Biochemist: The target is a homeodomain-like domain-containing protein from Thermomonas: MSQVIRELLDAGVTAEQVERLVTEMGGLSVYLPRQYDPARSAVCRDLTEVAGEQAARTLVQHYAGCRIVIPLGQAFMRERLRARIARMRAAGHSVPQIARTLRVHVRQVQRLLRETQDVVA

The starting design is a 67-residue minibinder: MDAYELMSPLQQRLFKRYWLPQARSEEGQAALREQARQIEEDGDDSPWSRRLRAMFHAAREYLRRHQ

In silico complex, binder last:
């Protein structure tokens, strides 16, 4: 899991907000201003709108005056998907229902369910 | 119909402010190719994976049409 994502989660940014950030902006190079100032900084406004004020403030706090690449978050997003699949399976949904609801191929649902069952610790 | 026109107002702003400028520069193009490679390497048909590919393709197509 990327250091940026760990820092956001440690600051209390929700997993849903981190998901929005990596979905909308993952892979982008952005310059973080020296201060959180949405009146003067479009980056602050955009980060706030995408992922919330706490996320924007945390990024500025850690990366003031730096250009960073927003993480792609592939491992984070895969874990999120796995958790959604597991919850739906525990609730009694069939593999085809899970695939339709989450818009994921049946093979991917089956793969992630096997990985969950194969991981003991 | 242009993929840009189907985006939400937030997505359109992020597209013009961040995706297009990054797609114009040589450094930005290299970063976008690496992003596309990482998505393909992941081999994932997740909604997240499809969205990232769609944004990458939309930026390339927009620049092709508006150069």

Where do they meet?

Structural biologist: Nothing here is measured in a lab: the structures are predictions, and each effect is judged from the computed interface. The binder's first helix lies against target M25, L28 and V30 and the acidic D46 and E49. Its second helix passes target G27 and L72, and the following loop approaches target R78 and H105. The third helix meets target T23, E24, M77 and R103.

Biochemist: What does Q35→I do in the second helix?

Structural biologist: It is expected to leave affinity about the same. Isoleucine rests against target G27 and L72 just as glutamine does, so a polar tip seems unnecessary here. The starting design remains the current lead.

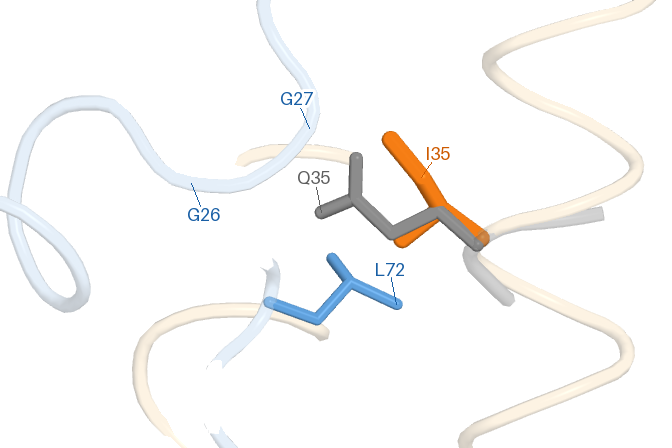
Q35→I beside target G26, G27 and L72, with the old side chain gray, the new one orange and target residues blue. Here and below, any dashes link polar atoms that lie close in one sampled model; a bond that most other predictions lack is treated as absent in the text.

Biochemist: And R51→L, in the third helix?

Structural biologist: That replacement is expected to reduce affinity and is dropped. Leucine still touches target T23 but cannot form arginine's salt bridge to target E24, which probably accounts for the loss.

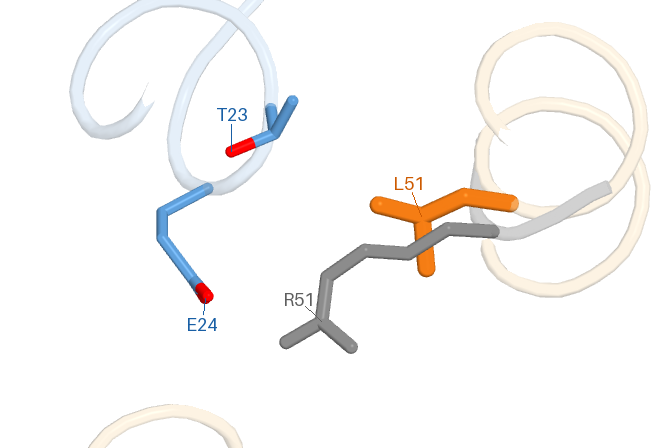
R51→L with target T23 and E24.

Biochemist: What about L14→Y in the first helix with Q38→G in the second?

Structural biologist: The pair is expected to reduce affinity greatly. In the current lead, L14 sits against target M25 and D46, while Q38 only grazes target L72 and Q74. The variant cannot be placed reliably on the target, so its contacts are unknown. Tyrosine might crowd the site and glycine might loosen the helix, but neither can be singled out.

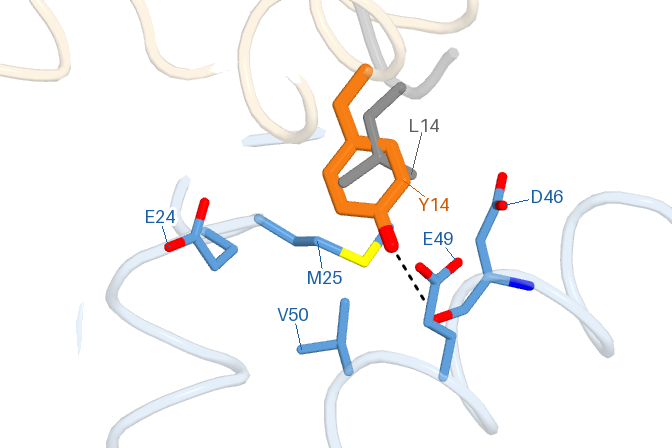
L14→Y among target E24, M25, D46, E49 and V50.

Biochemist: How does W48→L fare in the third helix?

Structural biologist: Predicted affinity hardly moves, and tryptophan stays. It spreads across target T23, Q74 and M77, whereas leucine meets target V22 instead. The contacts do not explain why the smaller footprint serves as well.

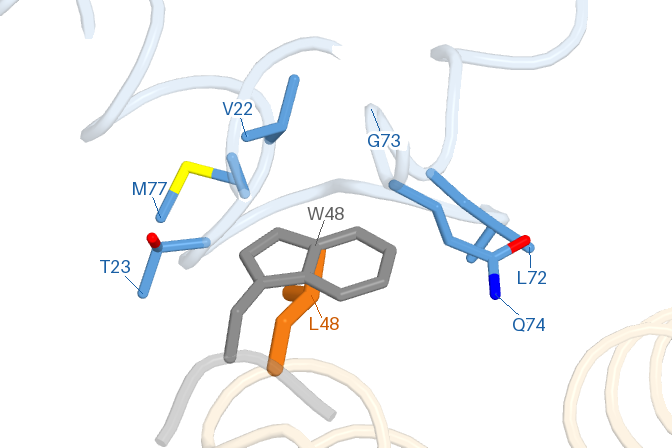
W48→L near target V22, T23, Q74 and M77.

Biochemist: And Q11→H, in the first helix?

Structural biologist: No real change in affinity is expected, so it is not adopted. Glutamine merely brushes target E24, while histidine lies against it and forms a hydrogen bond. That gain may be offset as binder Q22 and P47 lose contact with target L28 and V104, respectively.

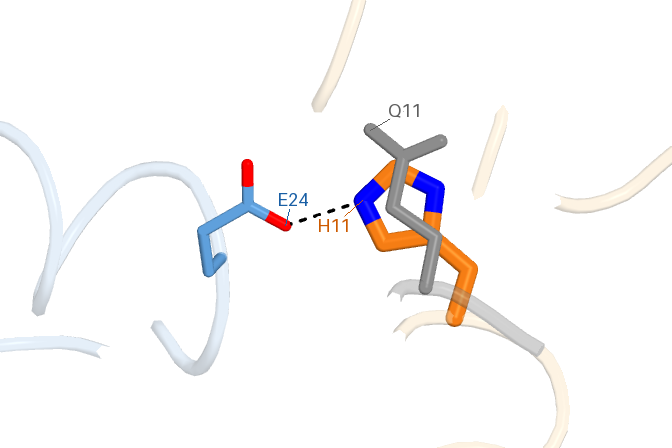
Q11→H beside target E24.

Biochemist: Suppose that helix takes both Y18→F and Q22→S.

Structural biologist: They are expected to reduce affinity sharply and are discarded. Binder Y18 nestles among target M25, L28, V30 and V43 and hydrogen-bonds to target D46. Binder Q22 bonds to the target backbone at G27 and S29. Phenylalanine lacks the hydroxyl and serine has less reach, so either could matter, but the variant gives no dependable arrangement to inspect.

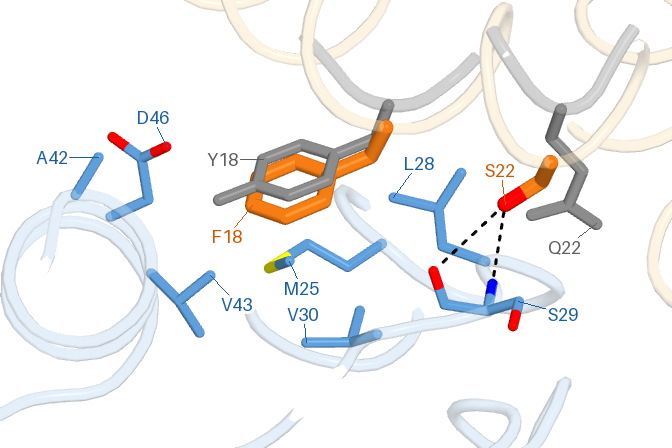
Y18→F and Q22→S with target M25, L28, S29, V30, V43 and D46.

Biochemist: What happens with D44→I, in the loop after the second helix?

Structural biologist: This is expected to enhance affinity, and the variant becomes the current lead. Aspartate's salt bridge to target R78 gives way to isoleucine packing against the same residue. The backbones of binder G43 and D45 gain hydrogen bonds to target Q108, and binder W48 gains one to the backbone of target L72, although binder P47 leaves target V104. Arginine has a hydrocarbon stem as well as a charge, and a nonpolar neighbour may seat the loop better.

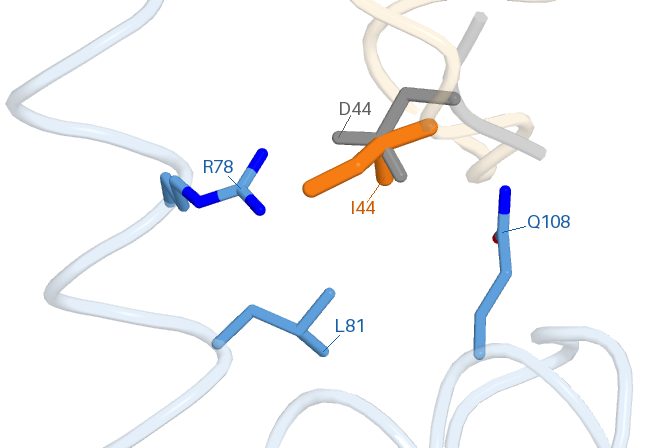
D44→I with target R78, L81 and Q108.

Biochemist: From there, what does S49→A do in the third helix?

Structural biologist: Expected affinity is much the same, and serine stays. Neither residue has a lasting contact with the target. The bond from binder D45 to target Q108 disappears without evident cost.

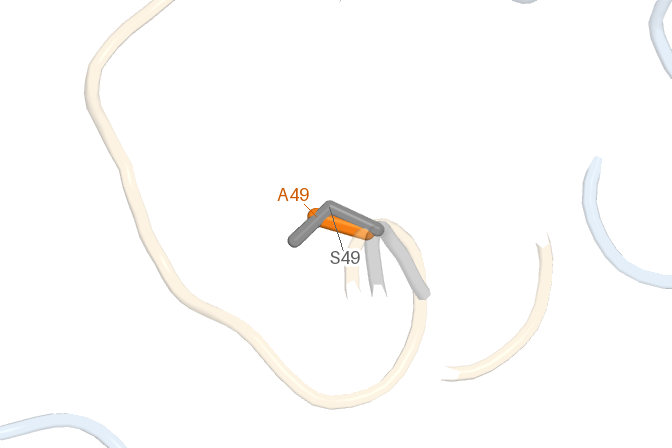
S49→A, with no target residue near enough to draw.

Biochemist: And Q38→T with I39→T, neighbours in the second helix?

Structural biologist: Together they make little difference to predicted affinity and are not kept. Both original residues lean on target L72. Binder T39 still does, while the backbone of T38 bonds to target Q74. Elsewhere, new packing on target S29 and L81 may balance lost hydrogen bonds to target G27 and Q108.

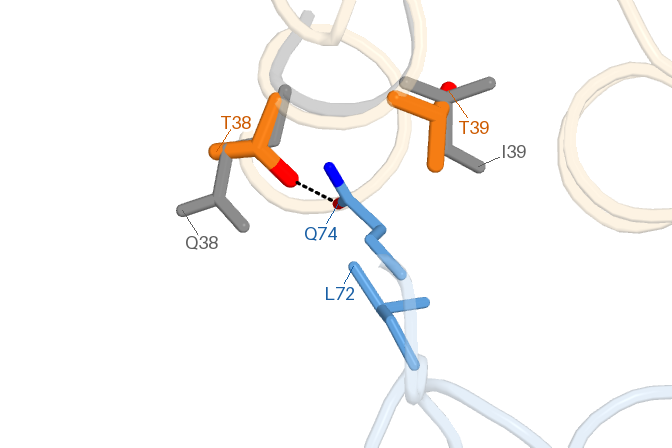
Q38→T and I39→T beside target L72 and Q74.

Biochemist: What about I44→Q, back in the loop?

Structural biologist: It is expected to reduce affinity substantially, so isoleucine stays. Glutamine gives up target R78 and finds no stable partner. The loop's backbone bonds to target Q108 vanish and binder P47 leaves target R103, though binder L52 gains target L72. This suggests that isoleucine's packing holds the loop in place, and that simply removing aspartate's charge is not enough.

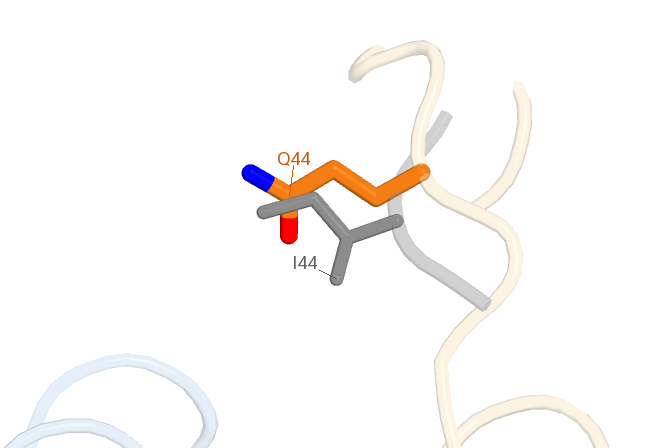
I44→Q, with the old binder laid onto the new pose and no target residue near enough to draw.

Biochemist: How do Q35→P and I39→N fare in the second helix?

Structural biologist: The combination is expected to reduce affinity and is set aside. Proline keeps target L72 but loses glutamine's packing and hydrogen bond at target G27. Asparagine trades isoleucine's contact with target L72 for a bond to target Q74. Proline may also distort the helix, though its share cannot be separated.

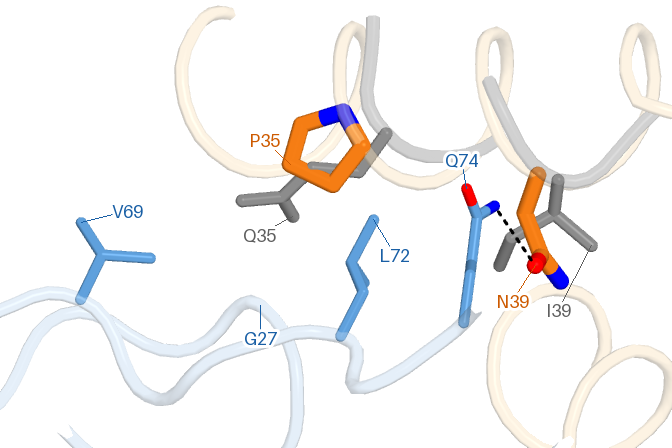
Q35→P and I39→N with target G27, V69, L72 and Q74.

Biochemist: And L14→N together with Q38→T?

Structural biologist: Reduced affinity is expected, and the current lead stands. Threonine preserves the contact with target L72, but asparagine only skims target M25 and D46, where leucine fits closely. Binder position 14 is the likelier cause, since T38 is tolerated in another pairing, but neither replacement appears alone.

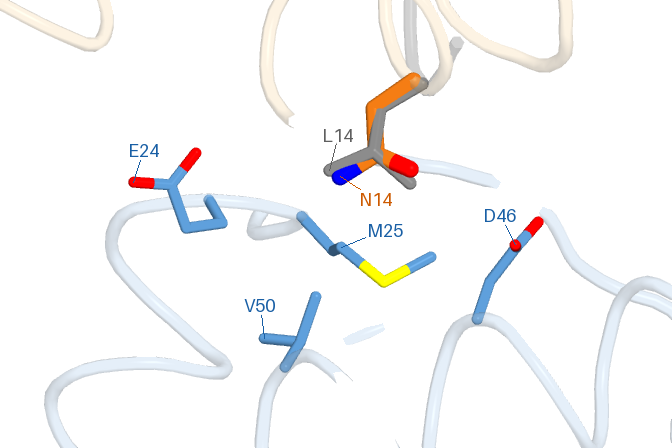
L14→N among target E24, M25, D46 and V50.

Biochemist: What does D45→N do in the loop?

Structural biologist: Affinity is predicted to hold steady, and aspartate is retained. Both residues bond to target Q108 through their backbone, which may be why the charge matters little. Binder L14 also picks up target V50.

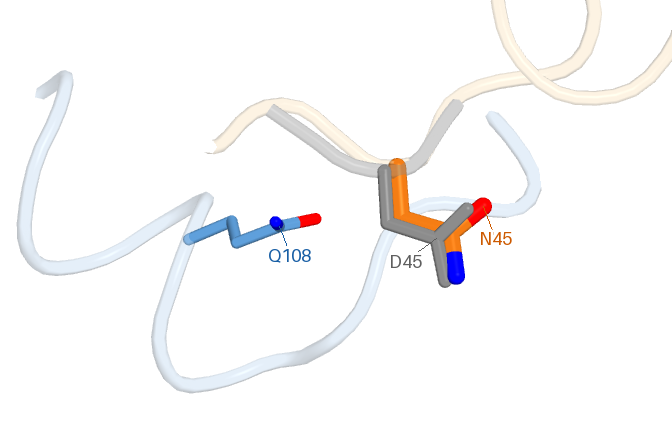
D45→N beside target Q108.

Biochemist: And Q35→E, in the second helix?

Structural biologist: That is expected to reduce affinity, so glutamine stays. Glutamate still touches target G27 and L72 but loses the hydrogen bond to the G27 backbone. Binder I39 and W48 also lose contacts with target L72. Isoleucine cannot make that bond either and is tolerated in the starting design, so the negative charge is the more plausible problem.

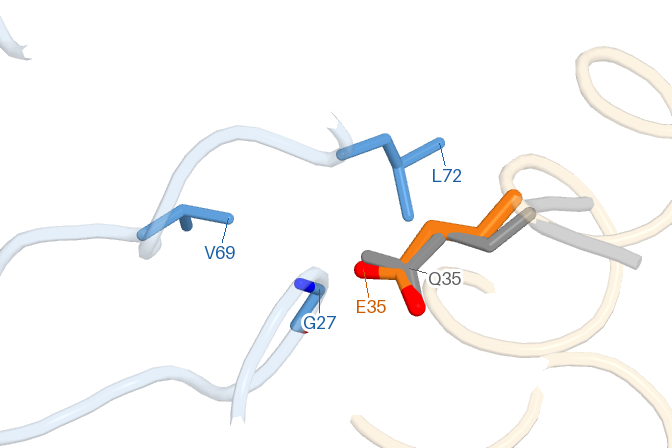
Q35→E with target G27, V69 and L72.

Biochemist: What about Q22→M in the first helix with R60→E in the third?

Structural biologist: These are expected to enhance affinity, and both pass into the current lead. Methionine stays against target L28 while giving up glutamine's bonds to the target backbone at G27 and S29, and binder W48 gains packing on target L72. Binder position 60 has no consistent target contact either way. Methionine may suit the nonpolar leucine, or glutamate may improve the overall charge balance, but the contacts do not settle which.

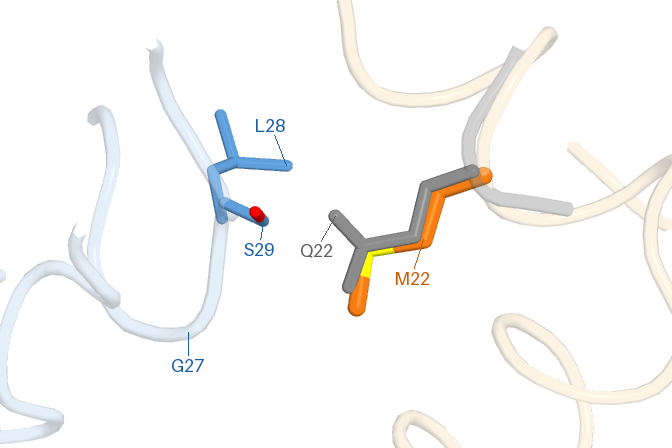
Q22→M beside target G27, L28 and S29.

Biochemist: How does Q38→G combined with R51→L compare?

Structural biologist: A large reduction in affinity is expected, and neither is kept. Glycine loses target L72, and leucine keeps target T23 but forfeits the salt bridge to target E24. Binder I39 and D42 lose contacts too. R51→L is already unfavorable alone, and glycine may add to that by unsettling the second helix.

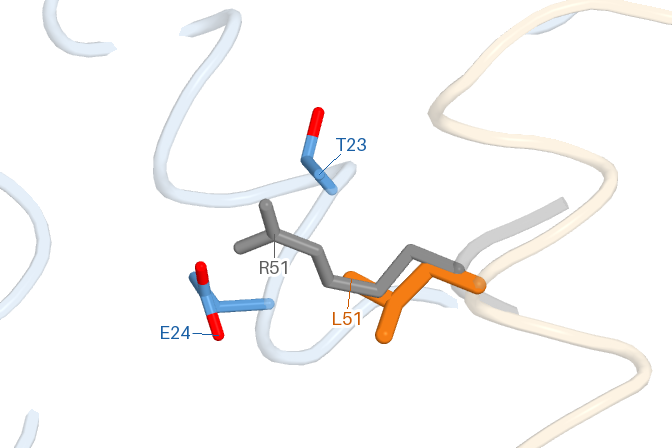
R51→L beside target T23 and E24.

Biochemist: And R65→E, near the end of the third helix?

Structural biologist: It leaves expected affinity essentially unchanged and is not carried forward. Neither side chain holds a contact with the target, so reversing an arginine's charge away from the interface is not automatically useful.

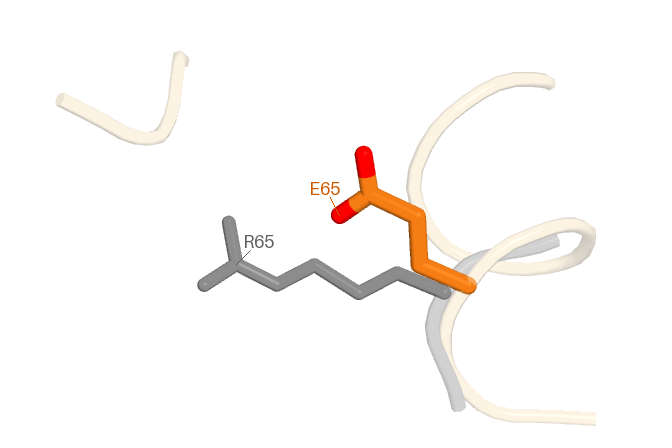
R65→E, with no target residue close enough to show.

Biochemist: What happens with D45→Q in the loop?

Structural biologist: This replacement is expected to reduce affinity, and aspartate stays. Glutamine settles against target H105, the backbone bond to target Q108 goes, and binder I39 and W48 stop packing on target L72. That bond is lost harmlessly in other variants and asparagine is tolerated here, so the longer side chain may be shifting the surrounding interface.

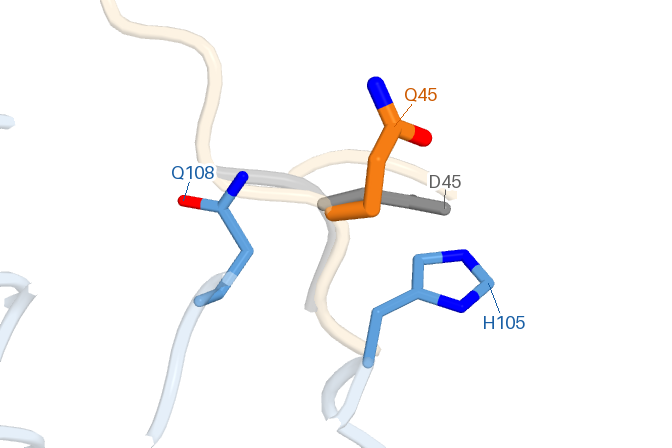
D45→Q with target H105 and Q108.

Biochemist: And L6→E, in a loop near the binder's start, with Q38→G?

Structural biologist: They are expected to reduce affinity markedly. Binder position 6 has no persistent target contact before or after. Glycine again loses target L72 and only brushes target Q74, while binder W48 and L52 part from target V22 and G26. Every variant containing G38 fares badly, which casts suspicion on it, although it never appears alone.

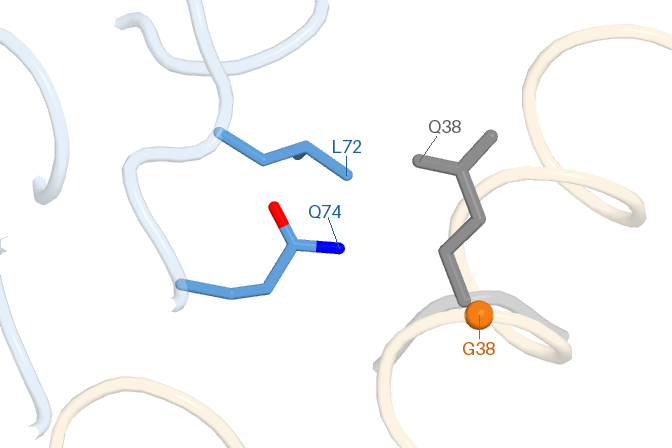
Q38→G beside target L72 and Q74.

Biochemist: Which design comes out best overall?

Structural biologist: The one carrying D44→I, Q22→M and R60→E, which together are expected to enhance affinity greatly over the start. Its interface is predicted with confidence, and its sequence is: MDAYELMSPLQQRLFKRYWLPMARSEEGQAALREQARQIEEDGIDSPWSRRLRAMFHAAEEYLRRHQ

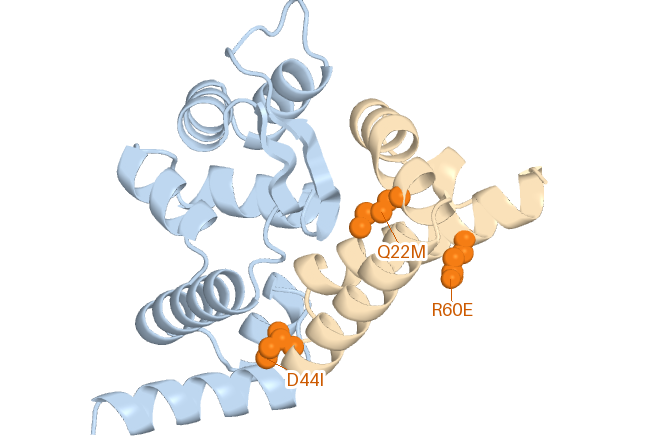
The final complex, with the target pale blue, the binder pale orange and side chains that differ from the start as orange spheres.

Biochemist: So what does this target want from a binder?

Structural biologist: On the first helix, the predictions favor L14 and Y18 against the nonpolar patch around target M25, with W19 and M22 on target L28, though M22's benefit is seen only alongside E60. Binder R13 and R17 pair with the acidic target surface around D46, but neither is varied. On the second helix, Q35, Q38 and I39 gather around target L72. The loop does best with nonpolar isoleucine at 44 against target R78, a short aspartate or asparagine at 45, and its backbone within reach of target Q108. The third helix favors arginine at 51 opposite target E24, while position 48 accepts tryptophan or leucine.

The predictions argue against glutamate at binder position 35, glutamine at 44 or 45, and leucine at 51. With less certainty, because the replacements come in pairs, they also disfavor glycine or proline in the second helix, tyrosine or asparagine at 14, and trimming Y18 and Q22 together.